# Side-chain swaps in a minibinder for Trmt10A

The target is the SAM-dependent MTase TRM10-type domain of Trmt10A, a tRNA (guanine(9)-N(1))-methyltransferase from Drosophila melanogaster.

Target sequence: KKRQLADGGKSGLSVAIDLDYDDLMQERDIVKCVKQCLRIYTINRRSPQPGNLHFTGIRRNGHIHESFKKNEGWENWHVQYYFDRGHTDIFEHSQLVYLTCESDRVLDKLQPGCTYVIGGLVDHNHFKGLCHSRATSAGLTTARLPLSEHVDMKTRAVLSTYHVFELLTKVAAGQDWTTAILETIPMRKGAK

Starting minibinder, 63 residues: QPKMTLDEFWALFDEAMDELLEEFRAANGGGSDFDFDEENEEAFDEAMLQIFQRLARARRASQ

Co-folded model of the target and the binder:
Amino acid sequence: KKRQLADGGKSGLSVAIDLDYDDLMQERDIVKCVKQCLRIYTINRRSPQPGNLHFTGIRRNGHIHESFKKNEGWENWHVQYYFDRGHTDIFEHSQLVYLTCESDRVLDKLQPGCTYVIGGLVDHNHFKGLCHSRATSAGLTTARLPLSEHVDMKTRAVLSTYHVFELLTKVAAGQDWTTAILETIPMRKGAK
Amino acid sequence: QPKMTLDEFWALFDEAMDELLEEFRAANGGGSDFDFDEENEEAFDEAMLQIFQRLARARRASQ
């Protein structure tokens, strides 16, 4: 992990991808989860101001770990990997903000010293509210992105984890929310 | 034959991914407002992973 590439000091951005969902995903969902991690890493690596990226909650020798291993060289990604340690084991509760669309708290401004957690559950289909429920049960602050406050989201695609990450990188680099959302979240196919 | 560096690996990966994205956008009407349906997203992600794995094997062979 090179300090310059992973040095979120320039942008101040720190993000943890919560991968502690090994038991809730079928094999294809595990593979999709890892594909999304590769997309997130590529967004961060190509960003003019890369953030500090943490992959947390990886069960040692679990399904996600084994899926990463199929991708030779994954250990050299400029990402901090944490095995058998979740974000609450790594960061103080007061540093953490779990991003979930179910939160009543709207994230407006990124705060220095905070680590933003994105749930790594492949959730195109099933577990709405689980990330929020786990976060609140652990006593964590949650927040949602100010999407509809800035953009008419009725005609926009549903966000994936890498969309959330990309929005954070753009806003951390100084972009306003409206521009970031319009650049990052595509129109739904067939929408007018 | 020189070893492929990590920087060269990622440059090749980035070039291939830019080409892949352009190909998928062209096939689906183009433009930055393009949205992937589930089948196109799965195909794109699978192609991405295959590119990564192919380049990783090529880098290993160059060592």

All structures here are predicted, and the binding outcomes are computed from them rather than measured.

## Helix 2 near the target's Glu72 loop

Step 1 is A56W, in the binder's second helix, where Ala56 rests against the target's Glu72. Predicted affinity falls sharply. The variant cannot be placed on the target with any confidence, so it offers no contacts to read. A bulky indole may simply not fit where a methyl group sat. Ala56 stays.

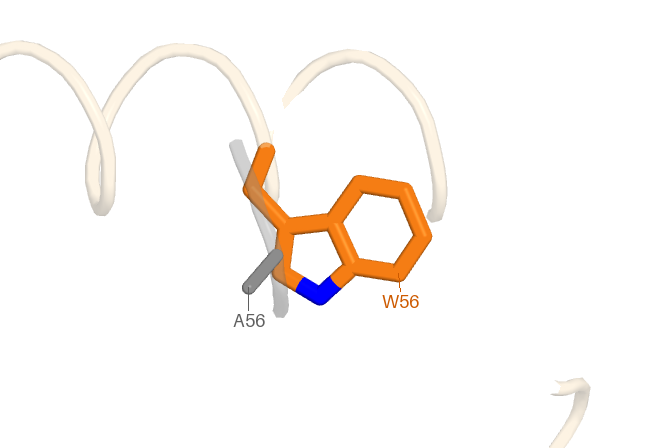
A56W with the old binder laid onto the new pose; close-ups show the old side chain in gray, the new one in orange and any target residues in blue. Each close-up shows one of several predicted models, with close polar atoms joined by dashes; some don't hold up in repeat predictions, and the text doesn't count them.

Step 2 makes the swap F52Y, one turn earlier, where Phe52 lies against the target's Leu38, Asn71 and Trp77. The result is a predicted gain, and this becomes the best design so far. Tyr52 keeps those neighbors and adds hydrogen bonds to the target's Trp77 and the backbone of Glu72. The likely benefit is that the ring preserves the packing while its hydroxyl reaches polar partners that phenylalanine cannot use.

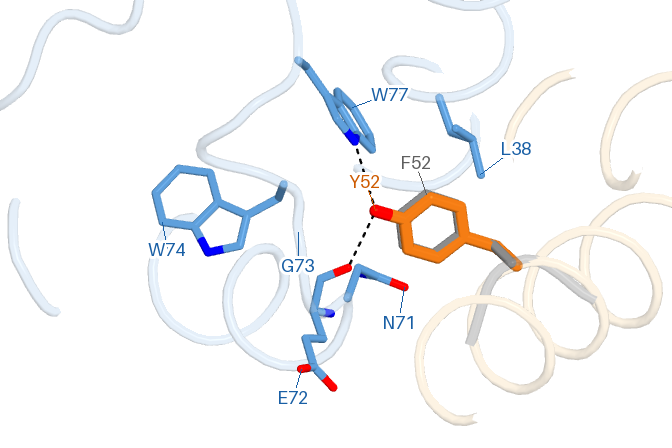
F52Y with the target's Leu38, Asn71, Glu72, Gly73, Trp74 and Trp77.

## Both helices and their charged partners

Step 3 pairs D14E with A56R. Asp14, in helix 1, forms salt bridges with the target's Arg45 and Arg46, while Ala56 touches its Glu72. The predicted loss is large, and neither swap is kept. Glu14 bridges to the target's Lys2 and Arg45 but no longer to Arg46, and Arg56 hydrogen-bonds to the Glu72 backbone. The binder's Trp10 and Phe13 both leave target Leu38, and its Gln53 loses a hydrogen bond to target Asn71. The longer side chains may disturb how the helices sit, though their effects cannot be separated.

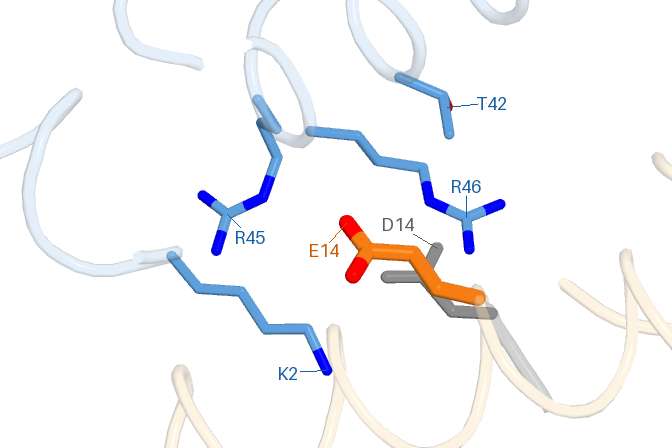
D14E with the target's Lys2, Thr42, Arg45 and Arg46.

Step 4 combines F44Y and D45L in helix 2. Phe44 leans on the target's Arg39, while Asp45 forms a salt bridge with that arginine and touches target Lys35. Predicted affinity rises slightly, and both swaps carry forward. Tyr44 only grazes Arg39 in this model, and Leu45 lies against the target's Lys35 and Tyr162. The binder's Glu41 gains contact with target Ser160 and Tyr162, and its Phe13 trades target Leu38 for Thr42. Added nonpolar packing may offset the lost salt bridge, but neither swap can be credited alone.

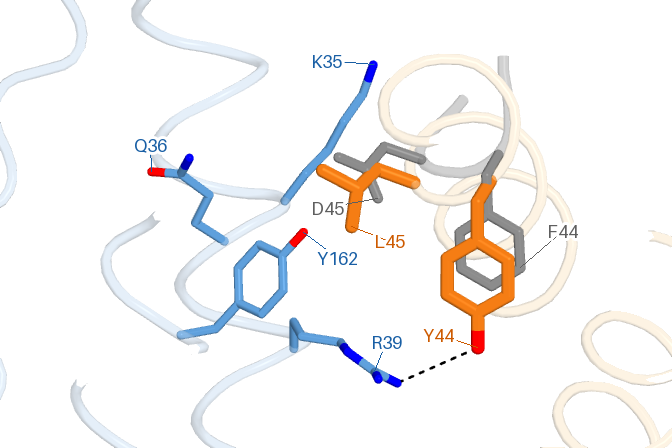
D45L and F44Y with the target's Lys35, Gln36, Arg39 and Tyr162.

Step 5, E46D, shortens a helix 2 glutamate that lies along the target's Lys35 and pairs with its charge. Predicted affinity is about the same, so Glu46 stays. Asp46 retains the salt bridge without the packing, which suggests that charge matters more here than length.

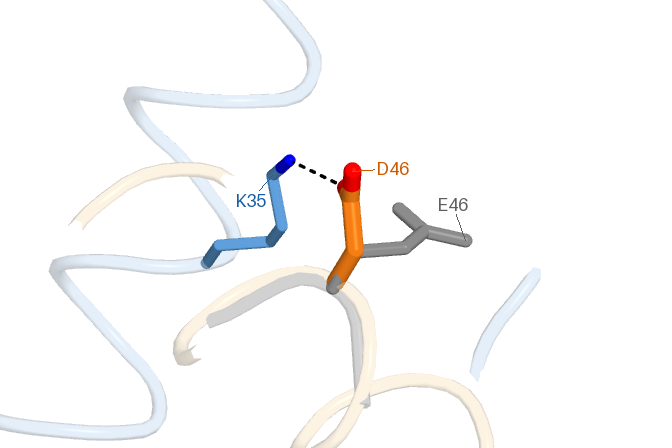
E46D with the target's Lys35.

Step 6 is R60Y, near the end of helix 2, where Arg60 rests on the target's Glu72 and forms a salt bridge with it. Predicted affinity hardly moves, and Arg60 is retained. Tyr60 touches the target's Glu72 and Gly73 and hydrogen-bonds to its Asn76. These contacts may roughly repay the loss of the charge pair.

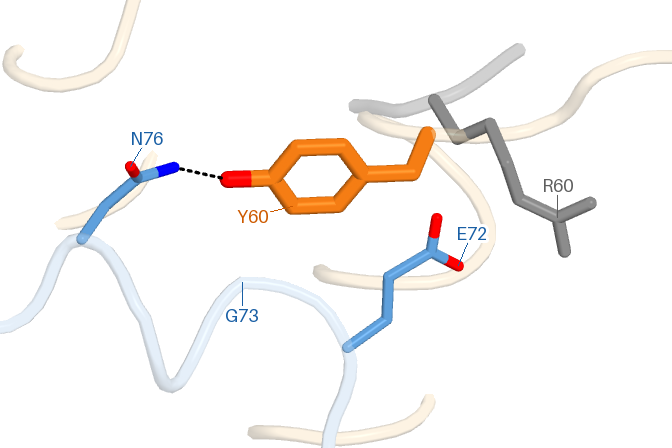
R60Y with the target's Glu72, Gly73 and Asn76.

## The connecting loop and helix 1

Step 7 brings D37Q into the loop between the binder's helices, where Asp37 makes a salt bridge with the target's Lys189. This swap is expected to enhance affinity, and it joins the best design so far. Gln37 itself only brushes the target's Arg188. Nearby, however, the binder's Asp33 settles against target Pro186, and its Asp35 gains a salt bridge to target Arg39 and a hydrogen bond to His163. Releasing Lys189 plausibly lets the loop adopt a more useful arrangement.

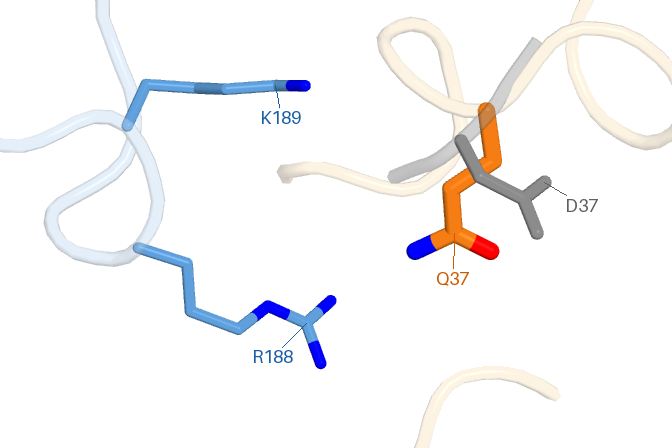
D37Q with the target's Arg188 and Lys189.

Step 8 is F13Y in helix 1, where Phe13 touches the target's Thr42. Predicted affinity decreases, and the swap is dropped. Tyr13 keeps that contact and adds a hydrogen bond to Thr42, but the salt bridges from binder Asp14 to target Arg46 and from binder Asp35 to target Arg39 disappear. Accommodating the hydroxyl may cost more elsewhere than it earns locally.

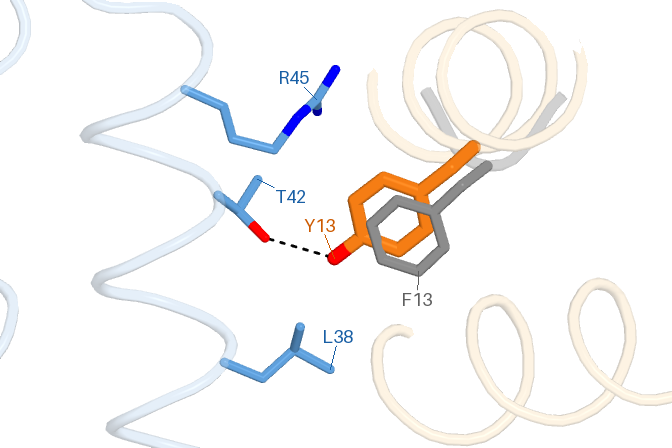
F13Y with the target's Leu38, Thr42 and Arg45.

Step 9 tries F13Y together with D33S. Phe13 again starts against target Thr42, while the loop's Asp33 touches target Pro186 and pairs with Arg188. The outcome is a predicted loss, so neither is adopted. Tyr13 again hydrogen-bonds to Thr42, and Ser33 keeps Pro186 but lacks the salt bridge. The binder's Trp10 leaves target Trp77, and its Phe36 leaves target Leu159 and His163. Since F13Y alone lowers predicted affinity, the part played by D33S is unclear.

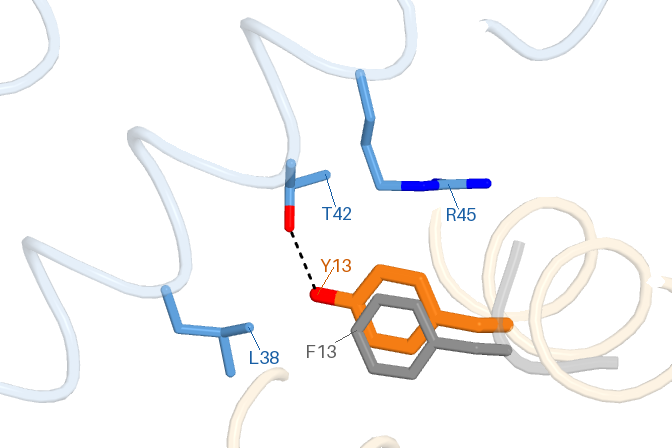
F13Y, made alongside D33S, with the target's Leu38, Thr42 and Arg45.

Step 10, D14K, reverses the charge of the helix 1 aspartate that pairs with the target's Arg45 and Arg46. Predicted affinity falls, and Asp14 stays. Lys14 finds no stable partner, the binder shifts, and its Asp18 also loses a salt bridge to Arg46. Repulsion from the arginines is a likely cause. Glutamate also gave up the Arg46 bridge in step 3, so length may matter as well as charge, although that swap was not made alone.

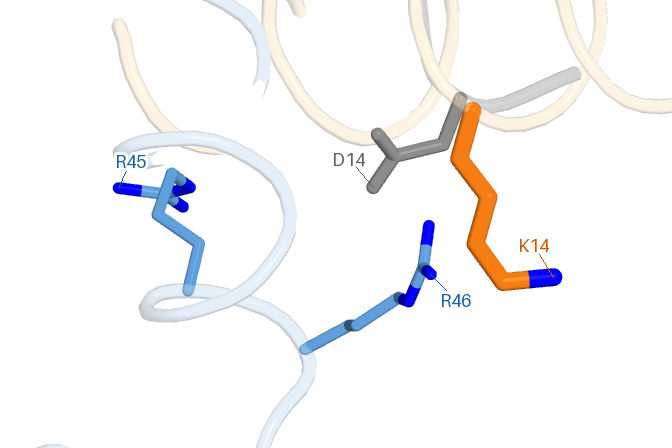
D14K with the target's Arg45 and Arg46.

## Aromatic side chains of the loop and helix 2

Step 11 is F36S. The loop's Phe36 nestles among the target's Leu159, His163, Ile185 and Pro186. The swap is expected to reduce affinity and is set aside. Ser36 makes only glancing contact with target Lys189, and the binder's Trp10 and Phe13 lose target Trp77 and Thr42, respectively. Serine is probably too small and polar for this largely nonpolar patch, and the effect seems to spread to helix 1.

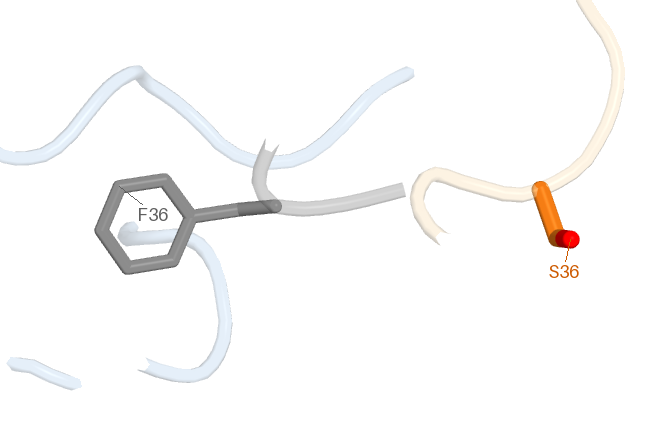
F36S, with the old binder laid onto the new pose.

Step 12 combines F36R with M48D. Phe36 starts in the same patch, and Met48 in helix 2 lies across the target's Lys35, Leu38 and Arg39. Predicted affinity decreases, leaving the best design so far unchanged. Arg36 forms a salt bridge with the target's Glu166 and hydrogen bonds with the backbone of Glu183 and Met187, but of the original patch it keeps only Pro186. Asp48 pairs with Arg39 and still touches Leu38, while losing Lys35. The new polar contacts apparently do not replace the nonpolar packing, though each swap's share is unknown.

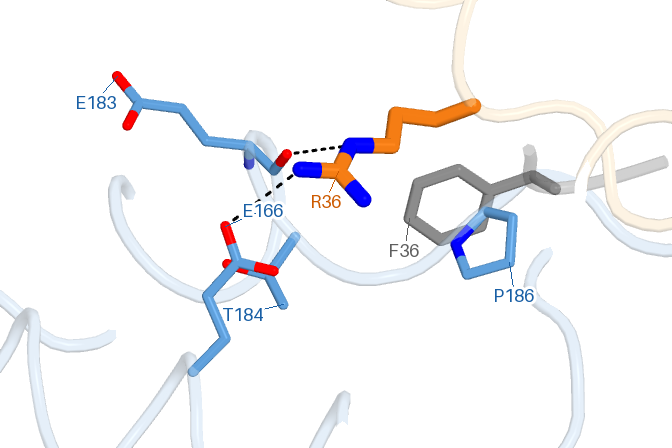
F36R with the target's Glu166, Glu183, Thr184 and Pro186, and the old binder laid onto the new pose.

Step 13 makes Y44Q and Y52V in helix 2. Tyr44 now rests on the target's Arg39, while Tyr52 touches its Leu38, Asn71 and Trp77 and hydrogen-bonds to Trp77 and the Glu72 backbone. A large predicted loss follows, and both tyrosines stay. No reliable bound arrangement emerges, so contacts cannot explain the result. Removing both rings probably strips away too much packing, and valine cannot make the hydroxyl's hydrogen bonds, but neither swap is tested alone.

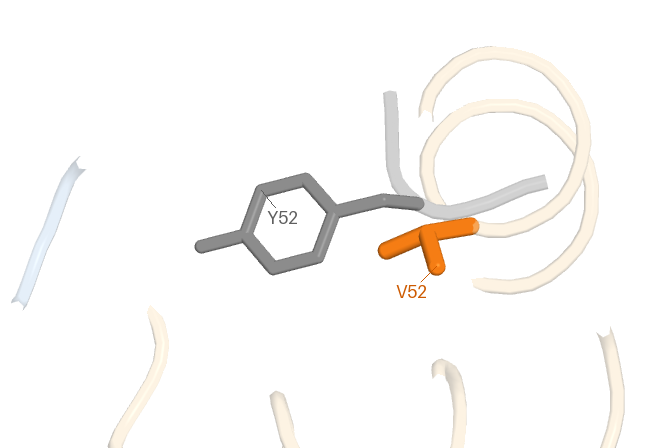
Y52V, with the old binder laid onto the new pose.

Step 14, F36P, replaces the loop ring that sits among the target's Leu159, His163, Ile185 and Pro186. Predicted affinity falls, and Phe36 is kept. Pro36 merely skims target Tyr162, and the binder's Asp35 loses its salt bridge to target Arg39. Proline is nonpolar, but it is short and restricts the backbone. Together with serine and arginine, it suggests that this site needs both bulk and nonpolar character.

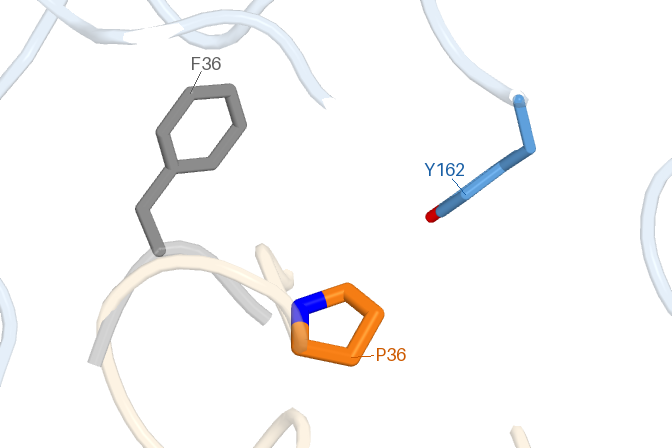
F36P with the target's Tyr162, and the old binder laid onto the new pose.

## The whole interface

The best design overall comes from step 7 and carries D37Q, F44Y, D45L and F52Y. Its predicted affinity is far above that of the start, and its interface is modelled with confidence.

Final sequence: QPKMTLDEFWALFDEAMDELLEEFRAANGGGSDFDFQEENEEAYLEAMLQIYQRLARARRASQ

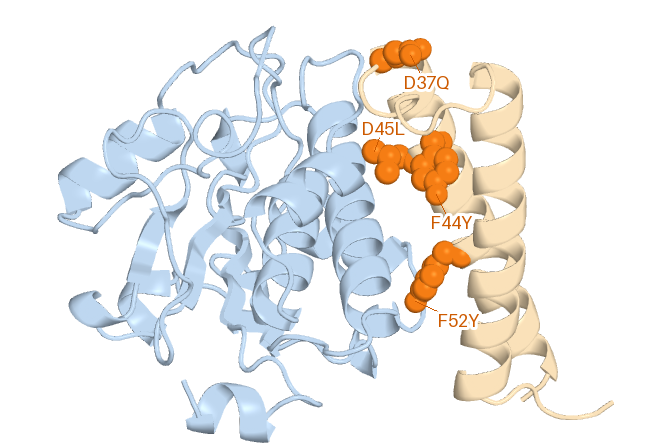
The final complex, with the target in pale blue, the binder in pale orange and the side chains that differ from the start as orange spheres.

The predictions favor large packing side chains surrounded by acids that meet the target's basic surface. Binder position 52 favors tyrosine, which both packs and hydrogen-bonds near target Glu72 and Trp77, and position 36 favors phenylalanine against the target's Leu159 patch. The binder's Trp10, Phe13 and Met48 add packing, and its Tyr44 and Leu45 are slightly favored as a pair. Position 14 is best left as aspartate, facing target Arg45 and Arg46, whereas position 37 does better with neutral glutamine. Either acid serves at 46, and either arginine or tyrosine at 60.

The predictions argue against tryptophan at 56, lysine at 14, tyrosine at 13, losing the ring at 36, and removing the rings at 44 and 52 together. A new hydrogen bond or salt bridge does not by itself bring a predicted gain, and should be weighed against the contacts lost elsewhere.